# Fitting a helical minibinder to OspF

The binder covers a mostly helical surface of OspF, the phosphothreonine lyase of *Shigella flexneri*. Nonpolar side chains line one helix, which leads into a tyrosine-rich loop beside another helix. The binder is 65 residues long, with two helices joined by a short loop.

Target sequence: MPIKKPCLKLNLDSLNVVRSEIPQMLSANERLKNNFNILYNQIRQYPAYYFKVASNVPTYSDICQSFSVMYQGFQIVNHSGDVFIHACRENPQSKGDFVGDKFHISIAREQVPLAFQILSGLLFSEDSPIDKWKITDMNRVSQQSRVGIGAQFTLYVKSDQECSQYSALLLHKIRQFIMCLESNLLRSKIAPGEYPASDVRPEDWKYVSYRNELRSDRDGSERQEQMLREEPFYRLMIE

Starting binder sequence: SKEERIMARKRRVRQEGETKLFEIYDRVQAIRAEGGEDVQAKLEKEADELEALKNKVIAELNNDD

Predicted starting complex, target first:
Amino acid sequence: MPIKKPCLKLNLDSLNVVRSEIPQMLSANERLKNNFNILYNQIRQYPAYYFKVASNVPTYSDICQSFSVMYQGFQIVNHSGDVFIHACRENPQSKGDFVGDKFHISIAREQVPLAFQILSGLLFSEDSPIDKWKITDMNRVSQQSRVGIGAQFTLYVKSDQECSQYSALLLHKIRQFIMCLESNLLRSKIAPGEYPASDVRPEDWKYVSYRNELRSDRDGSERQEQMLREEPFYRLMIE
Amino acid sequence: SKEERIMARKRRVRQEGETKLFEIYDRVQAIRAEGGEDVQAKLEKEADELEALKNKVIAELNNDD
Repeated sequence: MPIKKPCLKLNLDSLNVVRSEIPQMLSANERLKNNFNILYNQIRQYPAYYFKVASNVPTYSDICQSFSVMYQGFQIVNHSGDVFIHACRENPQSKGDFVGDKFHISIAREQVPLAFQILSGLLFSEDSPIDKWKITDMNRVSQQSRVGIGAQFTLYVKSDQECSQYSALLLHKIRQFIMCLESNLLRSKIAPGEYPASDVRPEDWKYVSYRNELRSDRDGSERQEQMLREEPFYRLMIE
Repeated sequence: SKEERIMARKRRVRQEGETKLFEIYDRVQAIRAEGGEDVQAKLEKEADELEALKNKVIAELNNDD
């Protein structure tokens, strides 16, 4: 049975956002050889990230009660002005700009505190590539709130290169981190929530979804879905 | 014909090699998603398996009987 393979186009040797396109004119043997080389380079030339889970992390109740406190290098701020608890790393790993790329995590409403407990070791990890995130305070939202039934976590991604670009190393680290988040939720049998109409996701992701905040609207549309699926950042995350 | 049999065999070798390549790819993704302390050792084992697969497939594709 012939197999169509979308996922071996990443070129990890570049300092910028990388898209490797194998010319369609290559013979079948040459395409297979290129695919071997791409996977080999992915394994051998770039680090295998181990995200050491943080110990002594707060509970969901702790962060709901926090006005402004430090946990594991993150400042947790819970202002009465919105429905979110905000987390910012004191010493950010990325010095670049927010260029709109972000992830949401959507959890069944009743399991949001449990999901936080499952994910907190990774979210507070010194190895996490995410310097800024937020989570819905479930005590502040109505039963039907969009950020109560889904999109309870928001993970903000910042560039790490000049001209608001992403290095290949950062992109690879973010991709692996997202895979770890998905794996931990799936292993714990957490039920997914309703991901927002504004977002896209591949069929392999059960909880995480993506949009670019600067080039999209909260309401979503079929046109927006098509445009988001063509975002270079998104294509590199799912390839 | 002999030429047709060789071409059919090489097509099968290519298809089987591609299938196994993507099985390794899937295991690599699973290993990275798990993350554990042994992630590097597991990936090195997969890289060794990948190189062995590549060498076998290339040798069989170059074999004209």

Initially, binder Leu21, Val28, Leu50 and Leu53 cover the strip formed by target Phe36, Leu39, Tyr40 and Ile43, while binder Arg32 reaches between target Pro47 and His172. All structures and effects here come from computation, not experiment. Each step modifies the baseline, the best design so far, and is compared with it.

## Step 1. Gly17Ala and Arg32Tyr

Together, Gly17Ala and Arg32Tyr in the binder's first helix score level with the baseline and are not kept. Arg32 hydrogen-bonds to target His172, Gln176 and the Pro47 backbone. The variant docks differently, with Tyr32 against target Leu15, Val18 and Asn29, so a similar result conceals a different interface.

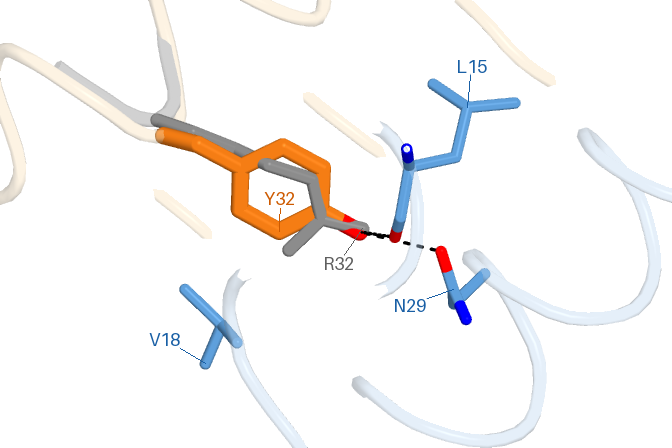
Arg32Tyr near target Leu15, Val18 and Asn29, with the old binder superposed on the new pose (old side chain gray, new orange, target residues blue). Here and below, any dashes link polar atoms that lie close in one sampled model; the text goes by what most predictions agree on, which may be fewer bonds.

## Step 2. Arg32Tyr

Alone, Arg32Tyr is computed to be strongly unfavorable. No reliable docking emerges, suggesting that the starting design depends on arginine's hydrogen bonds to fix its position.

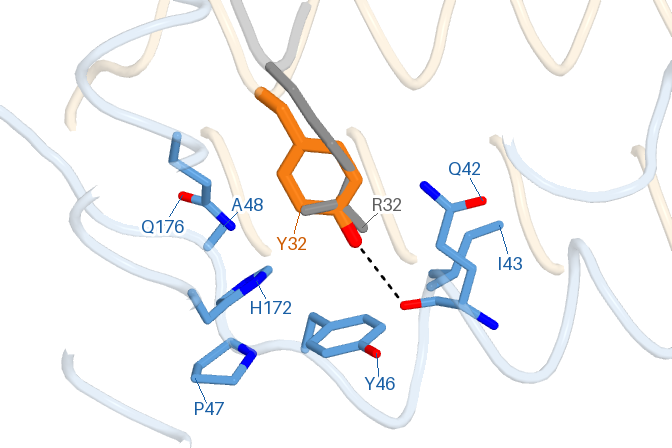
Arg32Tyr with target Tyr46, Pro47, His172 and Gln176.

## Step 3. Arg14Tyr, Ala33Asp and Leu61Gln

The combination of Arg14Tyr, Ala33Asp and Leu61Gln scores far below the baseline. Binder Arg14 and Leu61 originally meet target Asn29, and Ala33 rests on target Met179. Afterward, the binder's placement is uncertain. Losing Arg14's hydrogen bond or putting a charge beside methionine could be responsible, but the effects cannot be separated.

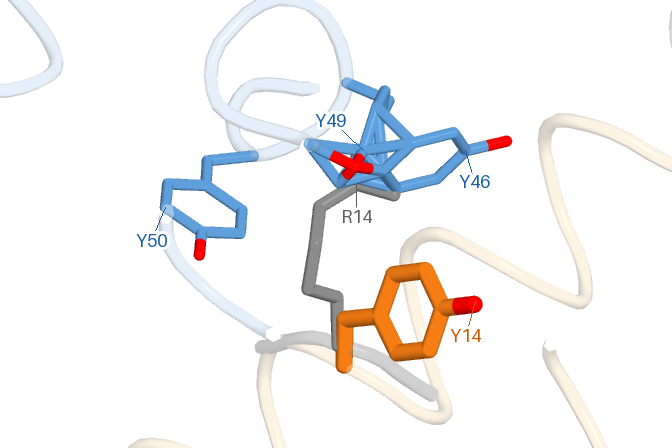
Arg14Tyr near target Tyr46, Tyr49 and Tyr50, with the old binder superposed on the new pose.

## Step 4. Phe22Glu, Gln29Met and Gln40Leu

Phe22Glu, Gln29Met and Gln40Leu are jointly computed to be very unfavorable, leaving no well-defined complex. In the baseline, Phe22 has no consistent partner, Gln29 lies against target Met179, and Gln40 hydrogen-bonds to the backbone of target Ala48. Leucine's side chain cannot form that bond, which is one possible cause.

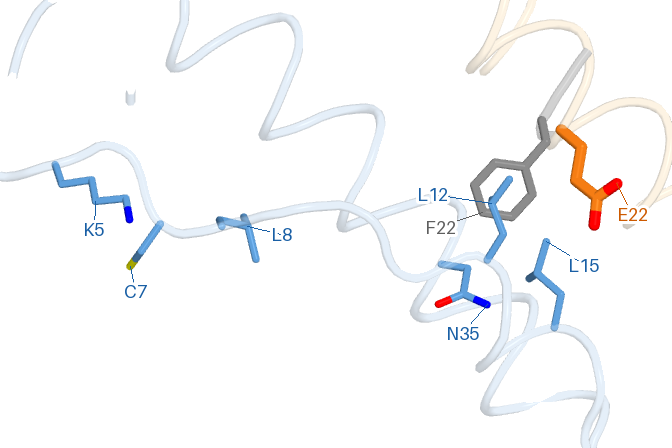
Phe22Glu with target Leu8, Leu12, Leu15 and Asn35.

## Step 5. Phe22Asp, Gly35Ile and Leu50Ile

With Phe22Asp, Gly35Ile and Leu50Ile, the design scores far below the baseline and cannot be placed reliably. Binder Leu50 normally fits against target Phe36, Leu39 and Tyr40, while Gly35 grazes target Tyr49, Tyr50 and Cys180. Isoleucine branches close to the backbone and might disturb either site, though Asp22 may also contribute.

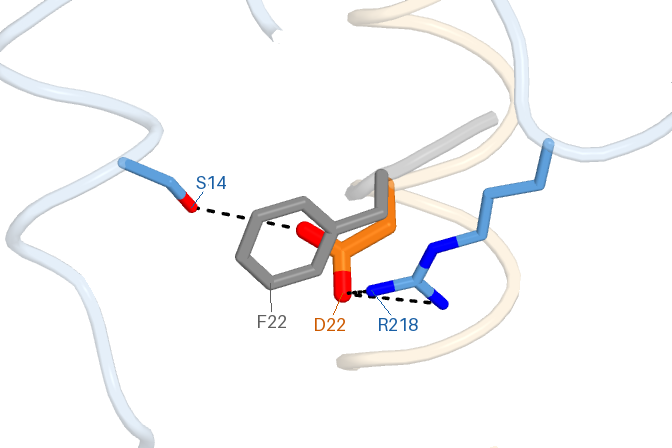
Phe22Asp near target Ser14 and Arg218, with the old binder superposed on the new pose.

## Step 6. Gly36Met

Gly36Met, in the binder's loop, is computed to be favorable and joins the baseline. Both residues only brush target Tyr50, and binder Glu34 loses its salt bridge to target Arg187. The contacts do not explain the gain.

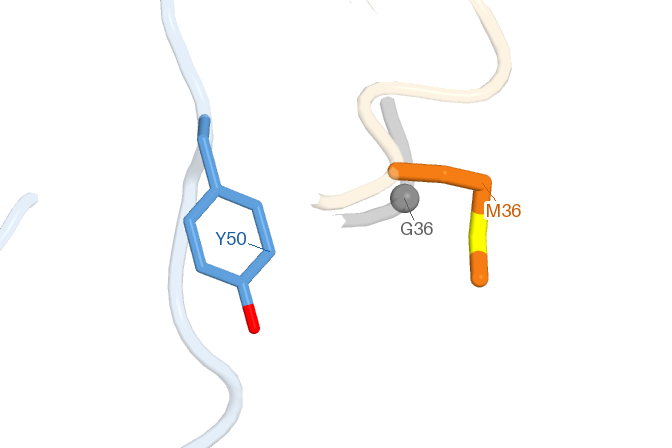
Gly36Met beside target Tyr50.

## Step 7. Tyr25Lys

Tyr25Lys, in the first helix, is computed to be neutral and is not kept. Lysine lies against target Leu39 as tyrosine does, plausibly using its hydrocarbon stem in place of the ring. Binder Gln29 gains a hydrogen bond to the backbone of target Glu239, while binder Ile24 leaves Leu39.

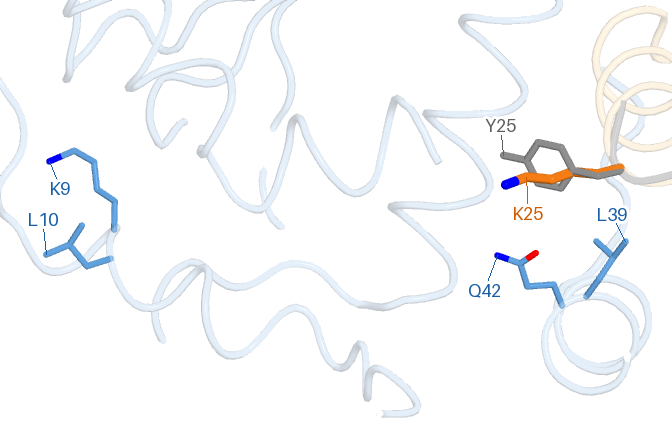
Tyr25Lys with target Lys9, Leu10, Leu39 and Gln42.

## Step 8. Arg32Lys

Arg32Lys scores far below the baseline. Arginine links the backbone of target Tyr46 and Pro47 to His172, whereas lysine yields no dependable binding mode. Positive charge alone seems insufficient: lysine lacks the reach and broad hydrogen-bonding edge of the guanidinium group.

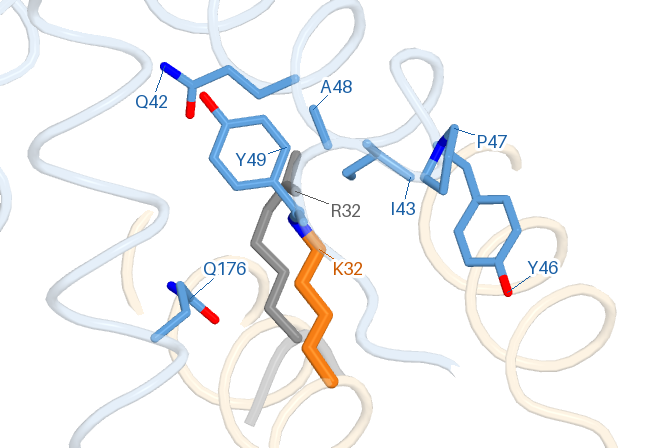
Arg32Lys with target Tyr46, Pro47, Ala48 and Gln176.

## Step 9. Gly17Ala

By itself, Gly17Ala scores slightly above the baseline and is carried forward. Glycine hardly reaches target Phe36, while alanine's methyl group settles against target Leu32. This contact, or alanine's greater preference for helices, may account for the small gain.

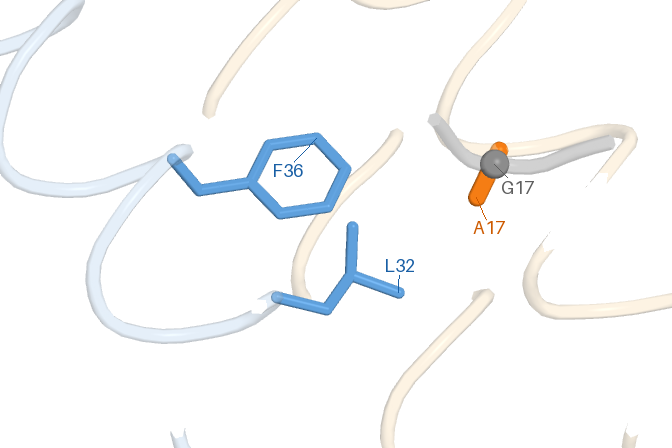
Gly17Ala beside target Leu32 and Phe36.

## Step 10. Tyr25Lys and Arg32Tyr

Pairing Tyr25Lys with Arg32Tyr is computed to make little difference, so the baseline stands. Tyr32 hydrogen-bonds to the backbone of target Tyr46 and lies against Ala48, His172 and Gln176. Binder position 25 trades target Leu39 for Lys9 and Leu10, while binder Arg14 and Ala17 leave target Leu32. In this background, tyrosine can occupy arginine's site.

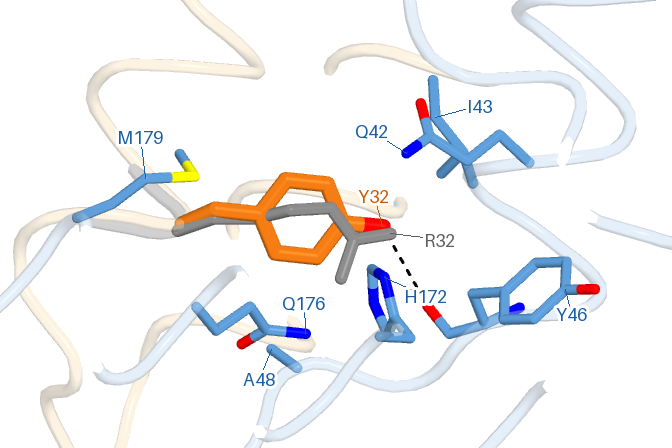
Arg32Tyr with target Tyr46, Ala48, His172 and Gln176.

## Step 11. Tyr25Lys, Arg32Tyr and Met36Asp

Tyr25Lys, Arg32Tyr and Met36Asp together score below the baseline. The binder docks differently, taking Tyr32 to target Lys9, Leu15 and Asn29, and Lys25 to target Leu12, Phe36 and Ala168. Asp36 has no regular partner. Only Met36Asp distinguishes this design from step 10, so it appears unfavorable in this combination.

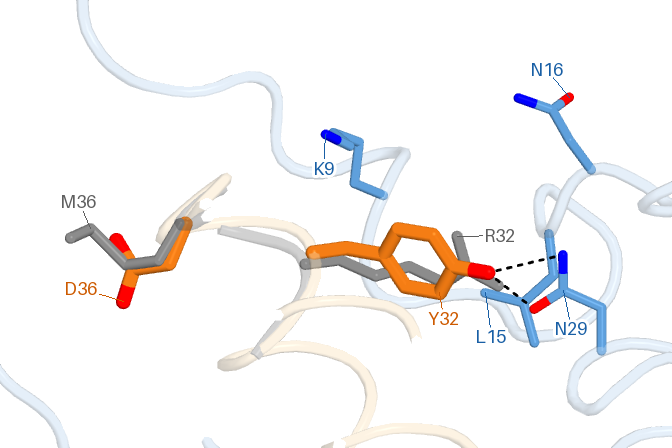
Arg32Tyr and Met36Asp with target Lys9, Leu15, Asn16 and Asn29, the old binder superposed on the new pose.

## Step 12. Tyr25Lys, Met36Asp and Val39Ala

Tyr25Lys, Met36Asp and Val39Ala together score above the baseline, and all are kept. Lys25 maintains contact with target Leu39, Asp36 skims target Tyr50, and Ala39 touches target Ala48 more lightly than valine does. Binder Gln40 gains a hydrogen bond to that alanine's backbone. A smaller neighbor may help it approach, but no single substitution can be credited.

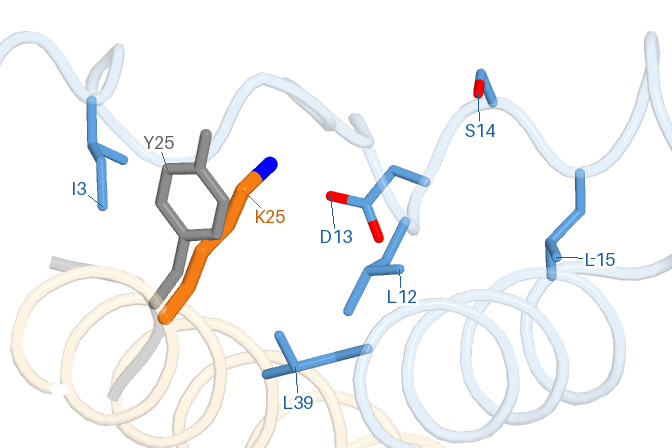
Tyr25Lys with target Leu12, Leu15 and Leu39.

## Step 13. Glu44Trp and Leu61Tyr

In the second helix, Glu44Trp and Leu61Tyr are computed to be unfavorable. Position 44 exchanges a glancing contact with target Arg44 for target Ile3 through Pro6, and Tyr61 reaches target Leu15, Asn16 and Glu21 as well as Asn29. The binder shifts, and its first helix loses contacts with target Leu32, Phe36 and Leu39. The peripheral gains apparently cannot repay these central losses.

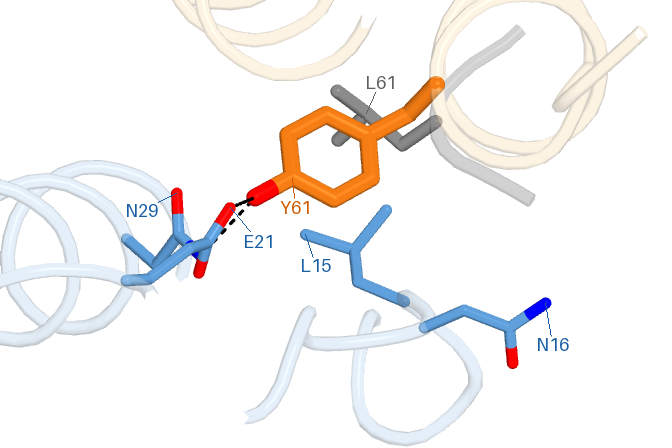
Leu61Tyr near target Leu15, Asn16, Glu21 and Asn29, with the old binder superposed on the new pose.

## Step 14. Arg11Ile

Arg11Ile scores about even with the baseline and is dropped. Neither side chain consistently meets the target, which probably explains the tolerance. Nearby in the first helix, Glu18 and Phe22 gain contact with target Leu8, while binder Ala17 loses target Phe36.

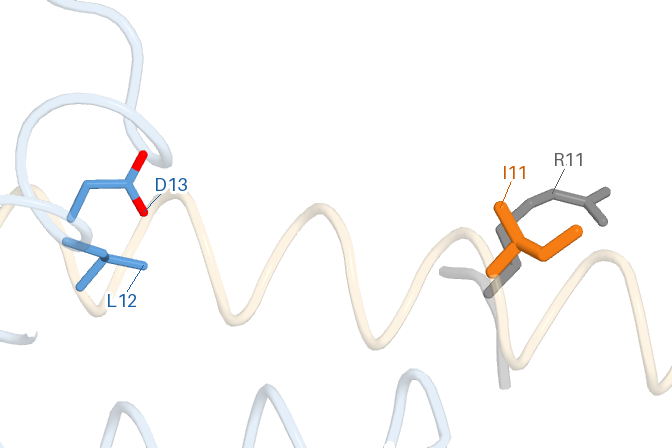
Arg11Ile with target Leu12 and Asp13.

## Step 15. Arg32Tyr and Glu34Ala

Arg32Tyr with Glu34Ala is computed to be slightly favorable, and both enter the baseline. Tyr32 gives up arginine's hydrogen bonds to the backbone of target Gln42 and Pro47, keeps those to Tyr46 and Gln176, and adds packing against Ala48, His172 and Met179. Binder Ala34, like glutamate, only grazes target Cys180. Ring packing may compensate for the lost bonds, although its contribution is not isolated.

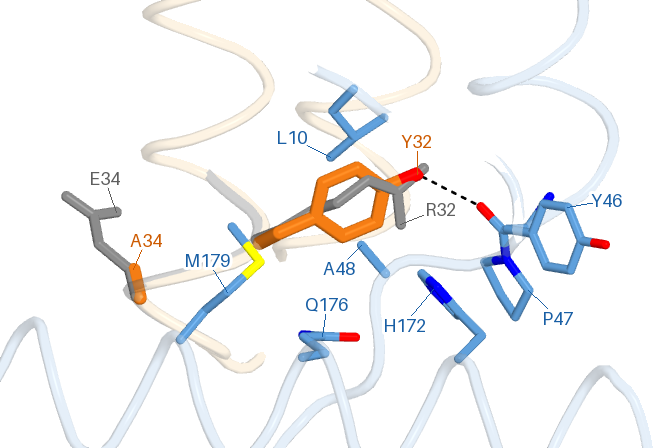
Arg32Tyr and Glu34Ala with target Tyr46, Ala48, His172, Gln176 and Met179.

## Step 16. Tyr32Lys

Tyr32Lys scores far below the baseline and is rejected. As in step 8, no trustworthy docking results. Lysine presumably cannot reproduce tyrosine's bridge from target Tyr46 to the helix bearing His172 and Gln176.

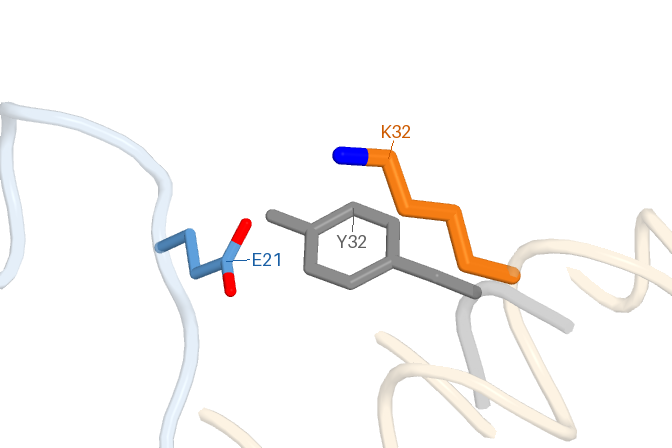
Tyr32Lys near target Glu21, with the old binder superposed on the new pose.

## The resulting design

The best design comes from step 15 and scores far above the start, with a confidently predicted interface. It carries Gly17Ala, Tyr25Lys, Arg32Tyr, Glu34Ala, Gly36Asp and Val39Ala.

Final binder sequence: SKEERIMARKRRVRQEAETKLFEIKDRVQAIYAAGDEDAQAKLEKEADELEALKNKVIAELNNDD

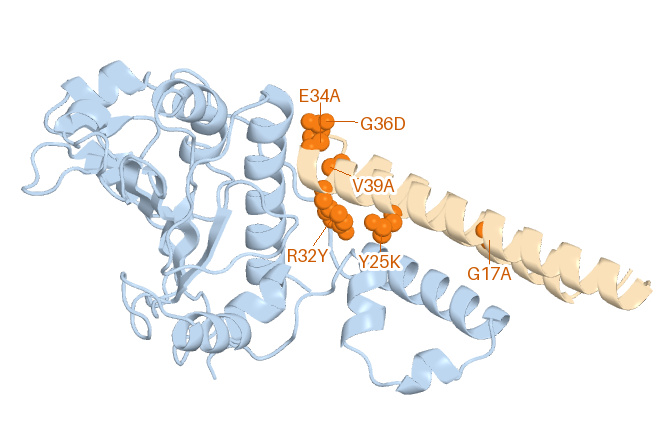
The final complex, with the target pale blue, the binder pale orange and side chains that differ from the start as orange spheres.

## What OspF wants from a binder

The predictions favor nonpolar coverage of the target helix from Leu32 to Ile43, supplied by binder Ala17, Leu21, Val28, Leu43, Leu50 and Leu53. Polar contacts border this patch: binder Arg14 with target Asn29, binder Gln40 with the backbone of target Ala48, and binder Asp48 with target Arg44. Most of these roles are inferred from the structure rather than from single substitutions.

At binder position 32, the models favor a side chain that hydrogen-bonds to the target loop at Tyr46 or Pro47 while lying against Gln176. Arginine serves across several backgrounds, tyrosine only in some, and lysine in neither tested. Methionine or aspartate can occupy binder position 36, though aspartate depends on the accompanying substitutions.

Besides lysine at position 32, the predictions discourage pairing large aromatics at binder positions 44 and 61. More tentatively, they favor leaving binder Arg14, Ala33, Gly35, Gln40 and Leu50 alone, since each is replaced only within a strongly unfavorable combination.